# Designing a minibinder against a DUF222 protein

The target is a DUF222 domain-containing protein from Micrococcales.

Target sequence: MRAAYVHAASLRMGYDGDTGASGAAITLALCGQWEHPPPCPLAAHHTATTRTSAQQNAAQQHGVQQDDMTLNLRTVFAAEPEQEGEVRRRIRAALAQGSQTGPEGTTSRWTLLADEAGELTAAERIHAERLAGT

Starting binder: MAKEIKELIKELKRLLKKYPDDDFQSFVLRSTIKRLKKIAKEYKGDPKKAIKLAKEKAERAKRILNKYKKAVLNQ

Structure prediction before any mutation:
């Protein structure tokens, strides 16, 4: 029986970076290819990306690129409990690569700052139940 | 830029606005739009080739999104 999980990460990206690039990298790591036939082999998932406010970056004001974004990703996924570790490993590996090239050759880059197993919020639990088929 | 390529870019931008919160779809669409702009610039002297290539890339992007919707969004 599938369970619901969330993996949380933070990353830094240049102001002109594609904020969808790291979420796309996660999808490729879990589903394989740009033109992957359904269903996704390892885990049904959804990544939500939010930008951290400029004031969270205030400690970096002096001598720091104020243009950089901090992105917070939360990937909700449904998996068999014995597969949880592998799904998290693939998410971390995708984010640790620090770049994703699009299907037509455009590359976006980031730096992974941290990642961890998270606890589902109430809203995320509702979404996760759909992914798990309940 | 050739009119046909501008129209393809407009179509991709409409798709981008239709599902704005999906990282995978947004990345594919924005990456393809950038490629179409590059094609239009690089093949300025051969607009027929530029249009053919831009159509191929736009169609590939739509194929990728269709498979993604079925595989991940269950649509």
């Amino acid at each position: 029986m599938r369970a619901a999980y969330v993996h949380a990460a933070s990353l830094r990206m240049g102001y002109d970076g594609d904020t969808g690039a790291s979420g796309a990298a996660i999808t490729l790591a879990l589903c394989g290819q740009w033109e992957h036939p359904p269903p996704c082999p390892l885990a049904a998932h959804h990544t939500a990306t939010t930008r951290t406010s400029a004031q969270q970056n205030a400690a970096q004001q002096h001598g720091v690129q104020q243009d950089d974004m901090t992105l917070n990703l939360r990937t909700v996924f449904a998996a068999e409990p014995e597969q949880e570790g592998e799904v998290r490993r693939r998410i971390r590996a995708a984010l640790a690569q620090g770049s994703q090239t699009g299907p037509e050759g455009t590359t976006s880059r980031w730096t992974l700052l941290a990642d961890e197993a998270g606890e589902l919020t109430a809203a995320e639990r509702i979404h996760a139940e759909r992914l798990a088929g309940t | 830029m050739a009119k046909e390529i501008k129209e393809l870019i407009k179509e991709l931008k409409r798709l981008l606005k239709k599902y704005p919160d999906d990282d995978f779809q947004s990345f594919v669409l924005r990456s393809t739009i950038k490629r179409l702009k590059k094609i239009a610039k690089e093949y300025k002297g051969d607009p027929k080739k530029a249009i053919k290539l831009a159509k191929e890339k736009a169609e590939r992007a739509k194929r990728i999104l269709n498979k993604y919707k079925k595989a991940v969004l269950n649509q």

Every structure and binding outcome here is a computed prediction, not a measurement.

## The central helices

Problem: The starting binder is the current lead. How does p.Asp23Thr/p.Val72Leu compare with it?

Solution: The calculation rates them about equally. In helix 2, Thr23 gives up packing on target Gly23 and only grazes target Gly20. In helix 3, Leu72 loses target His45. New contacts elsewhere, with target Thr19, Thr49 and Glu104, may compensate. Only favored variants are carried forward, so the current lead stays.

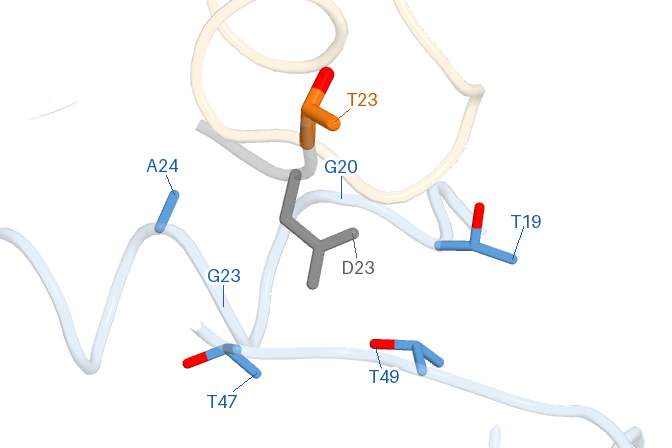
The p.Asp23Thr site near target Gly20 and Gly23, with the old side chain gray, the new one orange and target residues blue. In every panel, a dashed line is a polar contact in that particular model; the description keeps to bonds found in a majority of the models.

Problem: What does p.Ile64Met/p.Lys67Arg do in helix 3?

Solution: It is strongly disfavored by the calculation. Met64 still meets target Trp34, Glu35 and Pro103, and Arg67 still meets target Glu35. Binder Phe27 loses target Thr101 while binder Asp22 gains target Thr49, but these small shifts do not explain so large a drop.

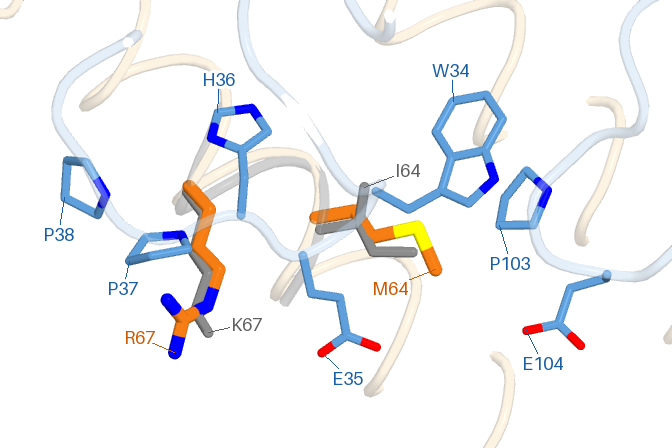
Replacements p.Ile64Met/p.Lys67Arg beside target Trp34, Glu35 and Pro103.

Problem: How does a longer, neutral side chain fare in p.Asp23Gln?

Solution: The calculation disfavors it. Gln23 keeps target Gly23 and adds target Gly20, Thr47 and Thr49, hydrogen bonding to the last. Extra contacts do not guarantee improvement; perhaps the short, charged aspartate better suits the start of helix 2.

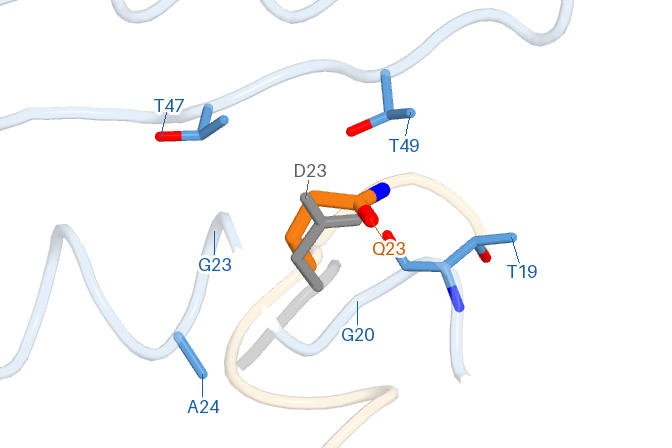
Replacement p.Asp23Gln with target Gly20, Gly23, Thr47 and Thr49.

Problem: What follows from p.Ser31Gln, farther along helix 2?

Solution: This variant is heavily disfavored. Ser31 only brushes the target's Gly102 to Thr106 stretch. Gln31 packs against it and hydrogen bonds to the target Thr106 backbone, but binder Phe27 loses target Gln100 and Thr101. The larger side chain may gain its contacts at the ring's expense.

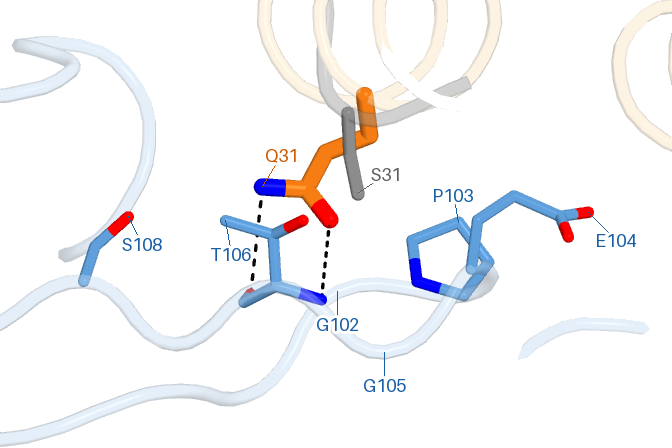
Replacement p.Ser31Gln beside target Gly102, Pro103 and Thr106.

Problem: How does p.Phe24Asp/p.Lys70Arg fare?

Solution: The calculation strongly disfavors it and cannot place the binder reliably. In the current lead, Phe24 rests on target Ala24, Thr27 and Trp34, while binder Lys70 has no stable partner. Putting a charge against that largely nonpolar patch is the likelier cause, though the replacements are not separated.

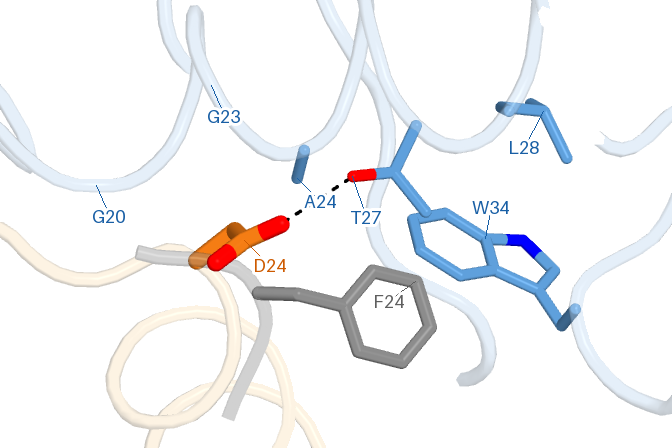
Replacement p.Phe24Asp with target Ala24, Thr27 and Trp34.

Problem: What is the effect of p.Arg60Lys/p.Val72Ile in helix 3?

Solution: The variant is neither favored nor disfavored, and the current lead stands. Lys60 keeps the salt bridge to target Glu104 and the hydrogen bond to the target Pro103 backbone, but loses the bridge to target Glu35. Ile72 only skims target His45, where valine packed. Neither lost interaction appears essential.

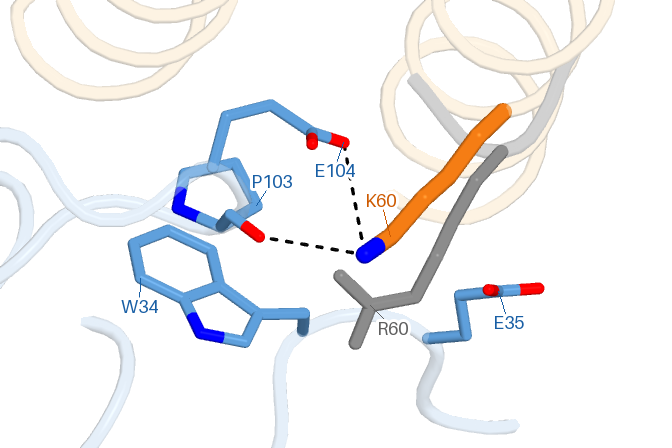
Replacement p.Arg60Lys near target Glu35, Pro103 and Glu104.

Problem: How does the same helix respond to p.Ile64Trp/p.Lys67Thr?

Solution: This pair is strongly disfavored, with no dependable binding arrangement predicted. Ile64 had fitted against target Trp34, Glu35 and Pro103, and binder Lys67 against target Glu35. Tryptophan may be too bulky for that space.

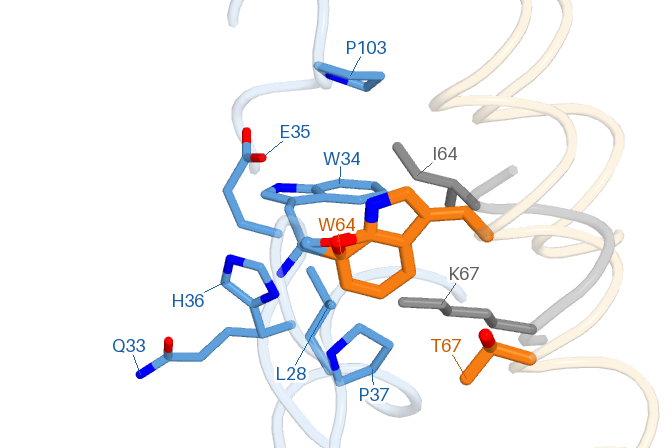
Replacements p.Ile64Trp/p.Lys67Thr with target Trp34, Glu35 and Pro103.

Problem: What about p.Phe24Met/p.Arg35Trp in helix 2?

Solution: The calculation disfavors it by a wide margin. Met24 keeps target Ala24 and Trp34 but loses target Thr27. Trp35 still touches target Glu104, now without an opposing charge. Either the missing phenyl ring or the missing charge could be responsible.

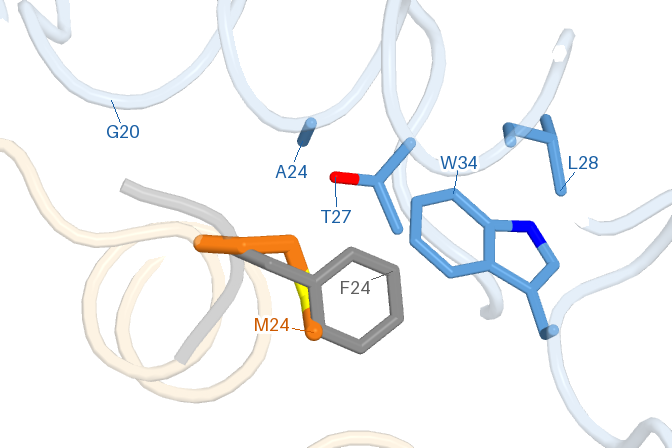
Replacement p.Phe24Met beside target Ala24, Thr27 and Trp34.

Problem: How does p.Ser31Asp/p.Lys67Asn compare?

Solution: It is favored by the calculation and becomes the current lead. Where serine hardly touched, Asp31 hydrogen bonds to the backbone of target Glu104, Gly105 and Thr106, and to that threonine's side chain. Asn67 loosens the contact with target Glu35. A carboxylate is well suited to accepting bonds from a turn's backbone amides, so Asp31 plausibly drives the gain, although it is not tested alone.

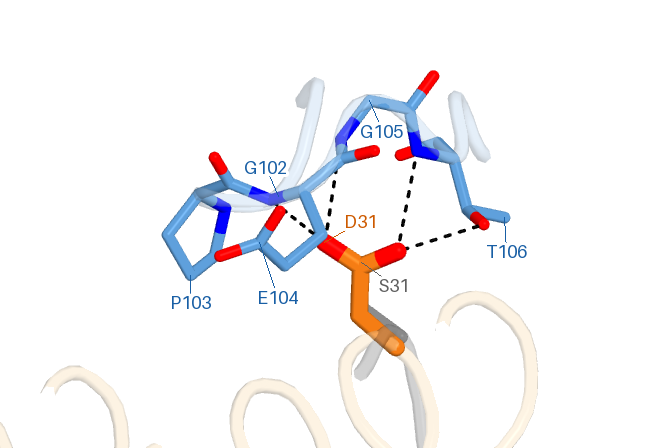
Replacement p.Ser31Asp with target Glu104, Gly105 and Thr106.

## The rim and its neighboring helix positions

Problem: What does p.Tyr19Asn do in helix 1?

Solution: The calculation favors it, and Asn19 joins the current lead. Neither residue makes a lasting contact with the target, so direct contacts do not explain the gain.

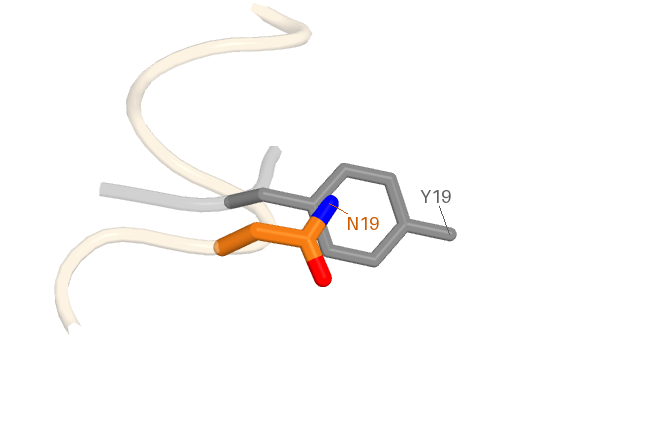
Replacement p.Tyr19Asn, with no target residue near enough to draw.

Problem: How do the loop replacements p.Asp46Asn/p.Asn74Pro fare?

Solution: They are disfavored. Binder position 46 has no steady partner either way, but Pro74 loses asparagine's hydrogen bond to the target Leu131 backbone. Contacts that the current lead has by now acquired also disappear: binder Asp22 with target His46, and binder Asp23 with target Thr47.

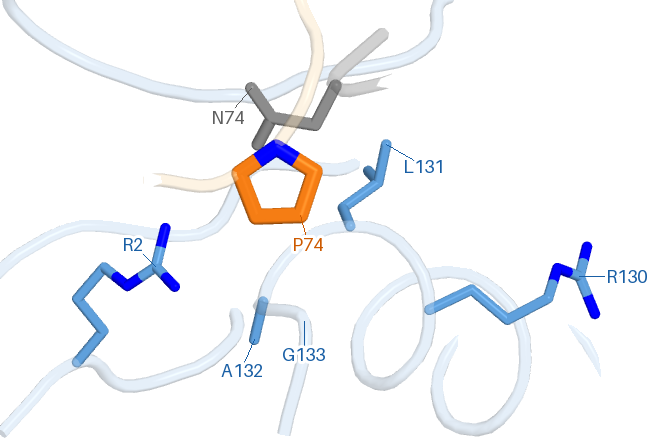
Replacement p.Asn74Pro near target Arg130 and Leu131, with the old binder overlaid on the new pose.

Problem: What happens with p.Asp22Gln/p.Ile64Val?

Solution: The calculation strongly disfavors this variant. Gln22, in the loop before helix 2, leaves target His46, and binder Asp23 loses target Thr47 and Ala48. The smaller Val64 reaches target Trp34 but no longer target Glu35 or Pro103. Both patches loosen, and either could account for the result.

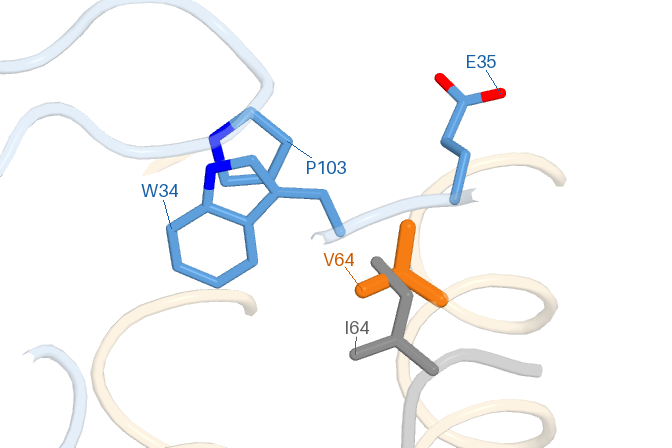
Replacement p.Ile64Val beside target Trp34, Glu35 and Pro103.

Problem: Where does p.Glu7Lys/p.Asn74Pro stand?

Solution: It is disfavored by the calculation. Position 7, in binder helix 1, has no stable contact before or after. Pro74 packs against target Leu131 and Thr134 but cannot donate a hydrogen bond, and the contacts with target His46 and Thr47 again go. Proline is common to both variants with this pair of losses at the binder's tail and rim, making it the likely cause.

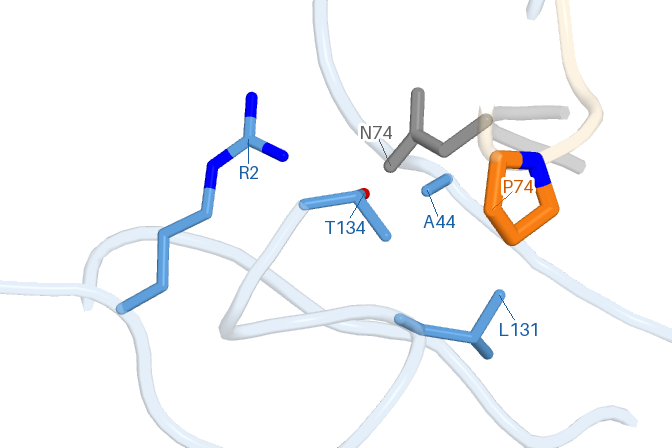
Replacement p.Asn74Pro with target Leu131 and Thr134.

Problem: What does p.Asp23Gly/p.Asp31Glu do to helix 2?

Solution: The pair is heavily disfavored. Glu31 keeps aspartate's contacts. Asp23, however, had hydrogen bonded to target Thr47 and Thr49, which Gly23 merely grazes, and binder Asp22 also loses target His46. This points toward glycine, which lacks a side chain and tends to destabilize helices, without clearing glutamate.

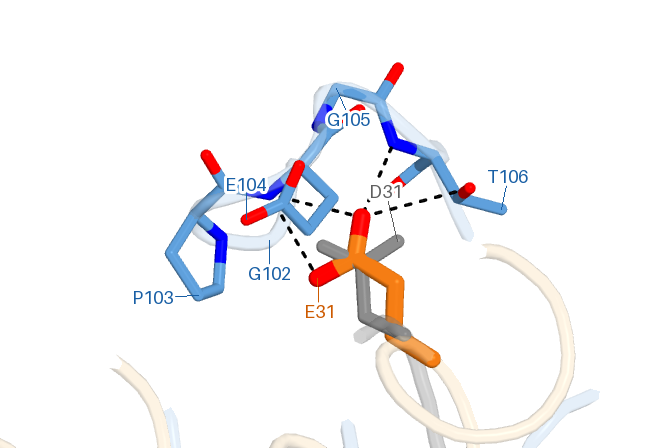
Replacement p.Asp31Glu near target Glu104, Gly105 and Thr106.

Problem: How does p.Tyr68Leu fare in helix 3?

Solution: The calculation disfavors it. Leu68 keeps target Thr27 and adds target Cys31, yet binder Asp22 and Asp23 lose target His46 and Thr47, respectively. The tyrosine ring may help seat the binder so that those residues reach the target strand.

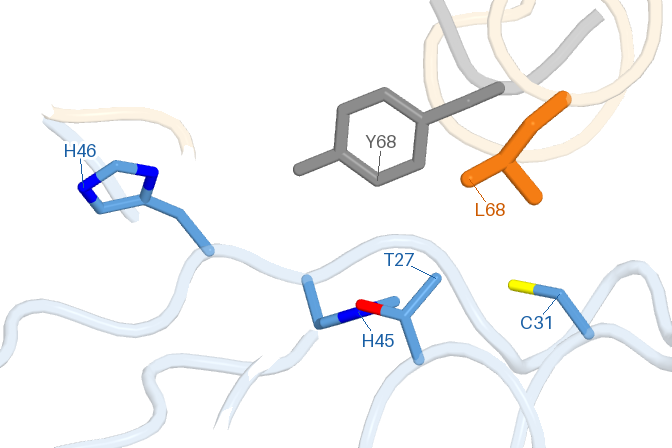
Replacement p.Tyr68Leu beside target Thr27 and Cys31.

Problem: What is the result of p.Phe27Arg/p.Asn67Leu?

Solution: This variant is strongly disfavored. Phe27 had spanned the target from Asp18 and the Gly20 helix to Trp34 and the Gln100 strand. Arg27 gains a salt bridge to target Asp18 and bonds to the backbone of target Gln100 and Thr106, but abandons target Trp34, Thr101 and Gly102. Binder Asp23 also loses target Thr47 and Ala48, while binder position 67 remains marginal. The new polar bonds probably cannot replace broad aromatic packing.

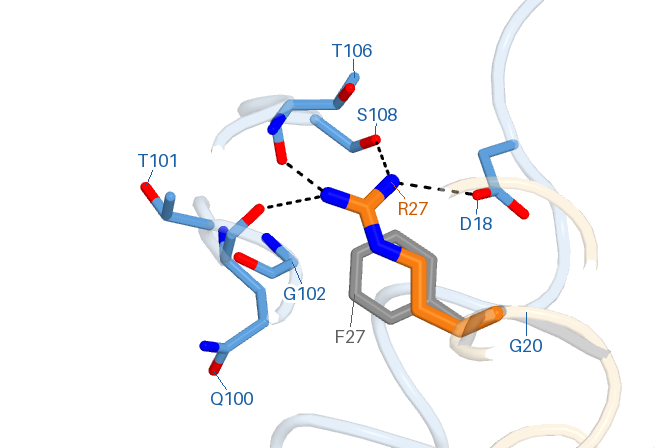
Replacement p.Phe27Arg with target Asp18, Gln100 and Thr106.

## The target strand and the end of helix 3

Problem: How does p.Asp23Ile/p.Arg63Met compare?

Solution: The calculation disfavors it sharply. Ile23 retains only packing on target Thr47, with none of aspartate's hydrogen bonds, and Met63 loses the salt bridge to target Glu35. Binder Val72 also loses its backbone bond to target His45. Both replacements remove polar partners, so both may contribute.

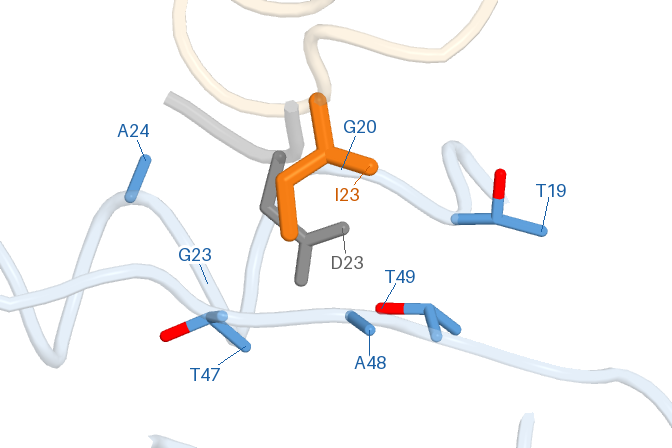
Replacement p.Asp23Ile near target Thr47, Ala48 and Thr49.

Problem: What comes of p.Pro20Ser/p.Ala71Ser?

Solution: The calculation favors it, so both replacements enter the current lead. Ala71 only brushed target Cys40; Ser71 makes a backbone-to-backbone hydrogen bond with it and nestles against target Pro38 and Pro39. Binder loop position 20 has no steady contact either way, but binder Asp23 gains a bond to the target Gly23 backbone. A freer loop or closer seating of helix 3 could explain the gain.

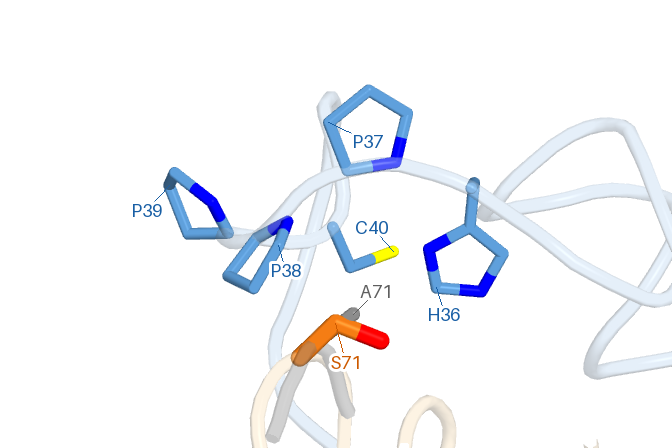
Replacement p.Ala71Ser beside target Pro38, Pro39 and Cys40.

Problem: How does p.Asp21Ser/p.Tyr68Arg fare?

Solution: It is disfavored by the calculation. Arg68 keeps target Thr27 and bonds to the target His45 backbone, and helix 3 gains target His36 and Pro38. However, binder Ser21 and Asp22 lose target His46, and binder Asp23 loses bonds to target Gly23 and Thr47. Those losses seem to outweigh the gains.

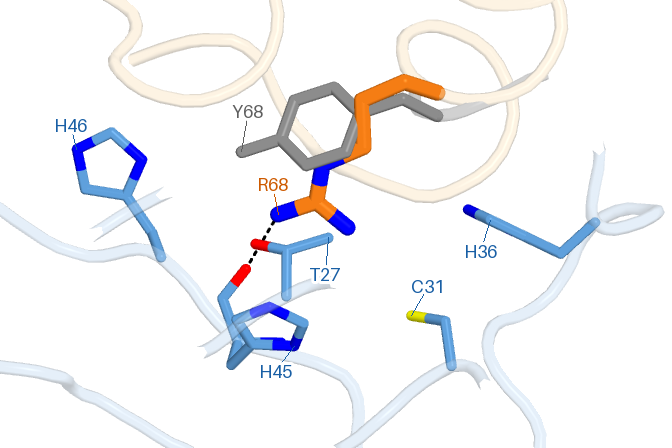
Replacement p.Tyr68Arg with target Thr27, His45 and His46.

## The whole interface

The best design carries p.Tyr19Asn/p.Pro20Ser/p.Ser31Asp/p.Lys67Asn/p.Ala71Ser. The calculation strongly favors it over the start and predicts its interface with confidence.

Final binder: MAKEIKELIKELKRLLKKNSDDDFQSFVLRDTIKRLKKIAKEYKGDPKKAIKLAKEKAERAKRILNNYKKSVLNQ

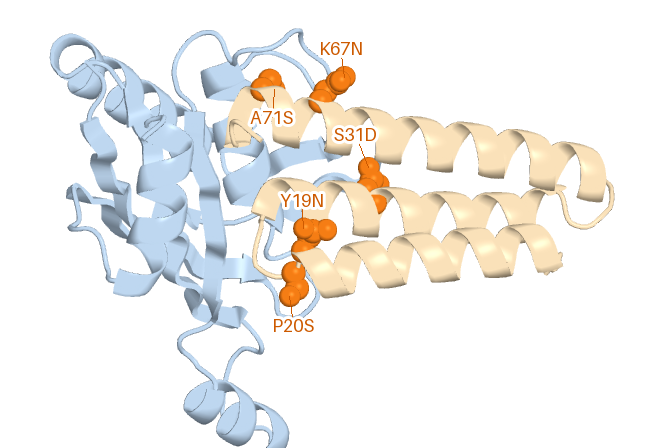
The final complex, with the target pale blue, the binder pale orange and side chains that differ from the start as orange spheres.

The predictions favor a nonpolar center around target Trp34, supplied by the binder's aromatic Phe24 and Phe27 and branched Val28 and Ile64, with binder Tyr68 against target Thr27. Short acidic side chains flank it: binder Asp23 bonds to the target strand at Thr47 and Thr49, and binder Asp31 to the target turn from Glu104 to Thr106. The binder's basic Arg30, Lys57, Arg60 and Arg63 complement target Asp18, Glu104 and Glu35, and lysine appears tolerable at binder position 60. At the rim, the favored design has a small Ser71 by target Cys40 and a hydrogen-bonding Asn74 by target Leu131.

The predictions argue against removing the binder's rings at 24, 27 or 68, exchanging Ile64, or placing glutamine at 23 or 31, glycine or isoleucine at 23, or proline at 74. Many of these warnings rest on paired replacements. Throughout, a new contact is worth weighing against those it displaces, especially at target His46 and Thr47.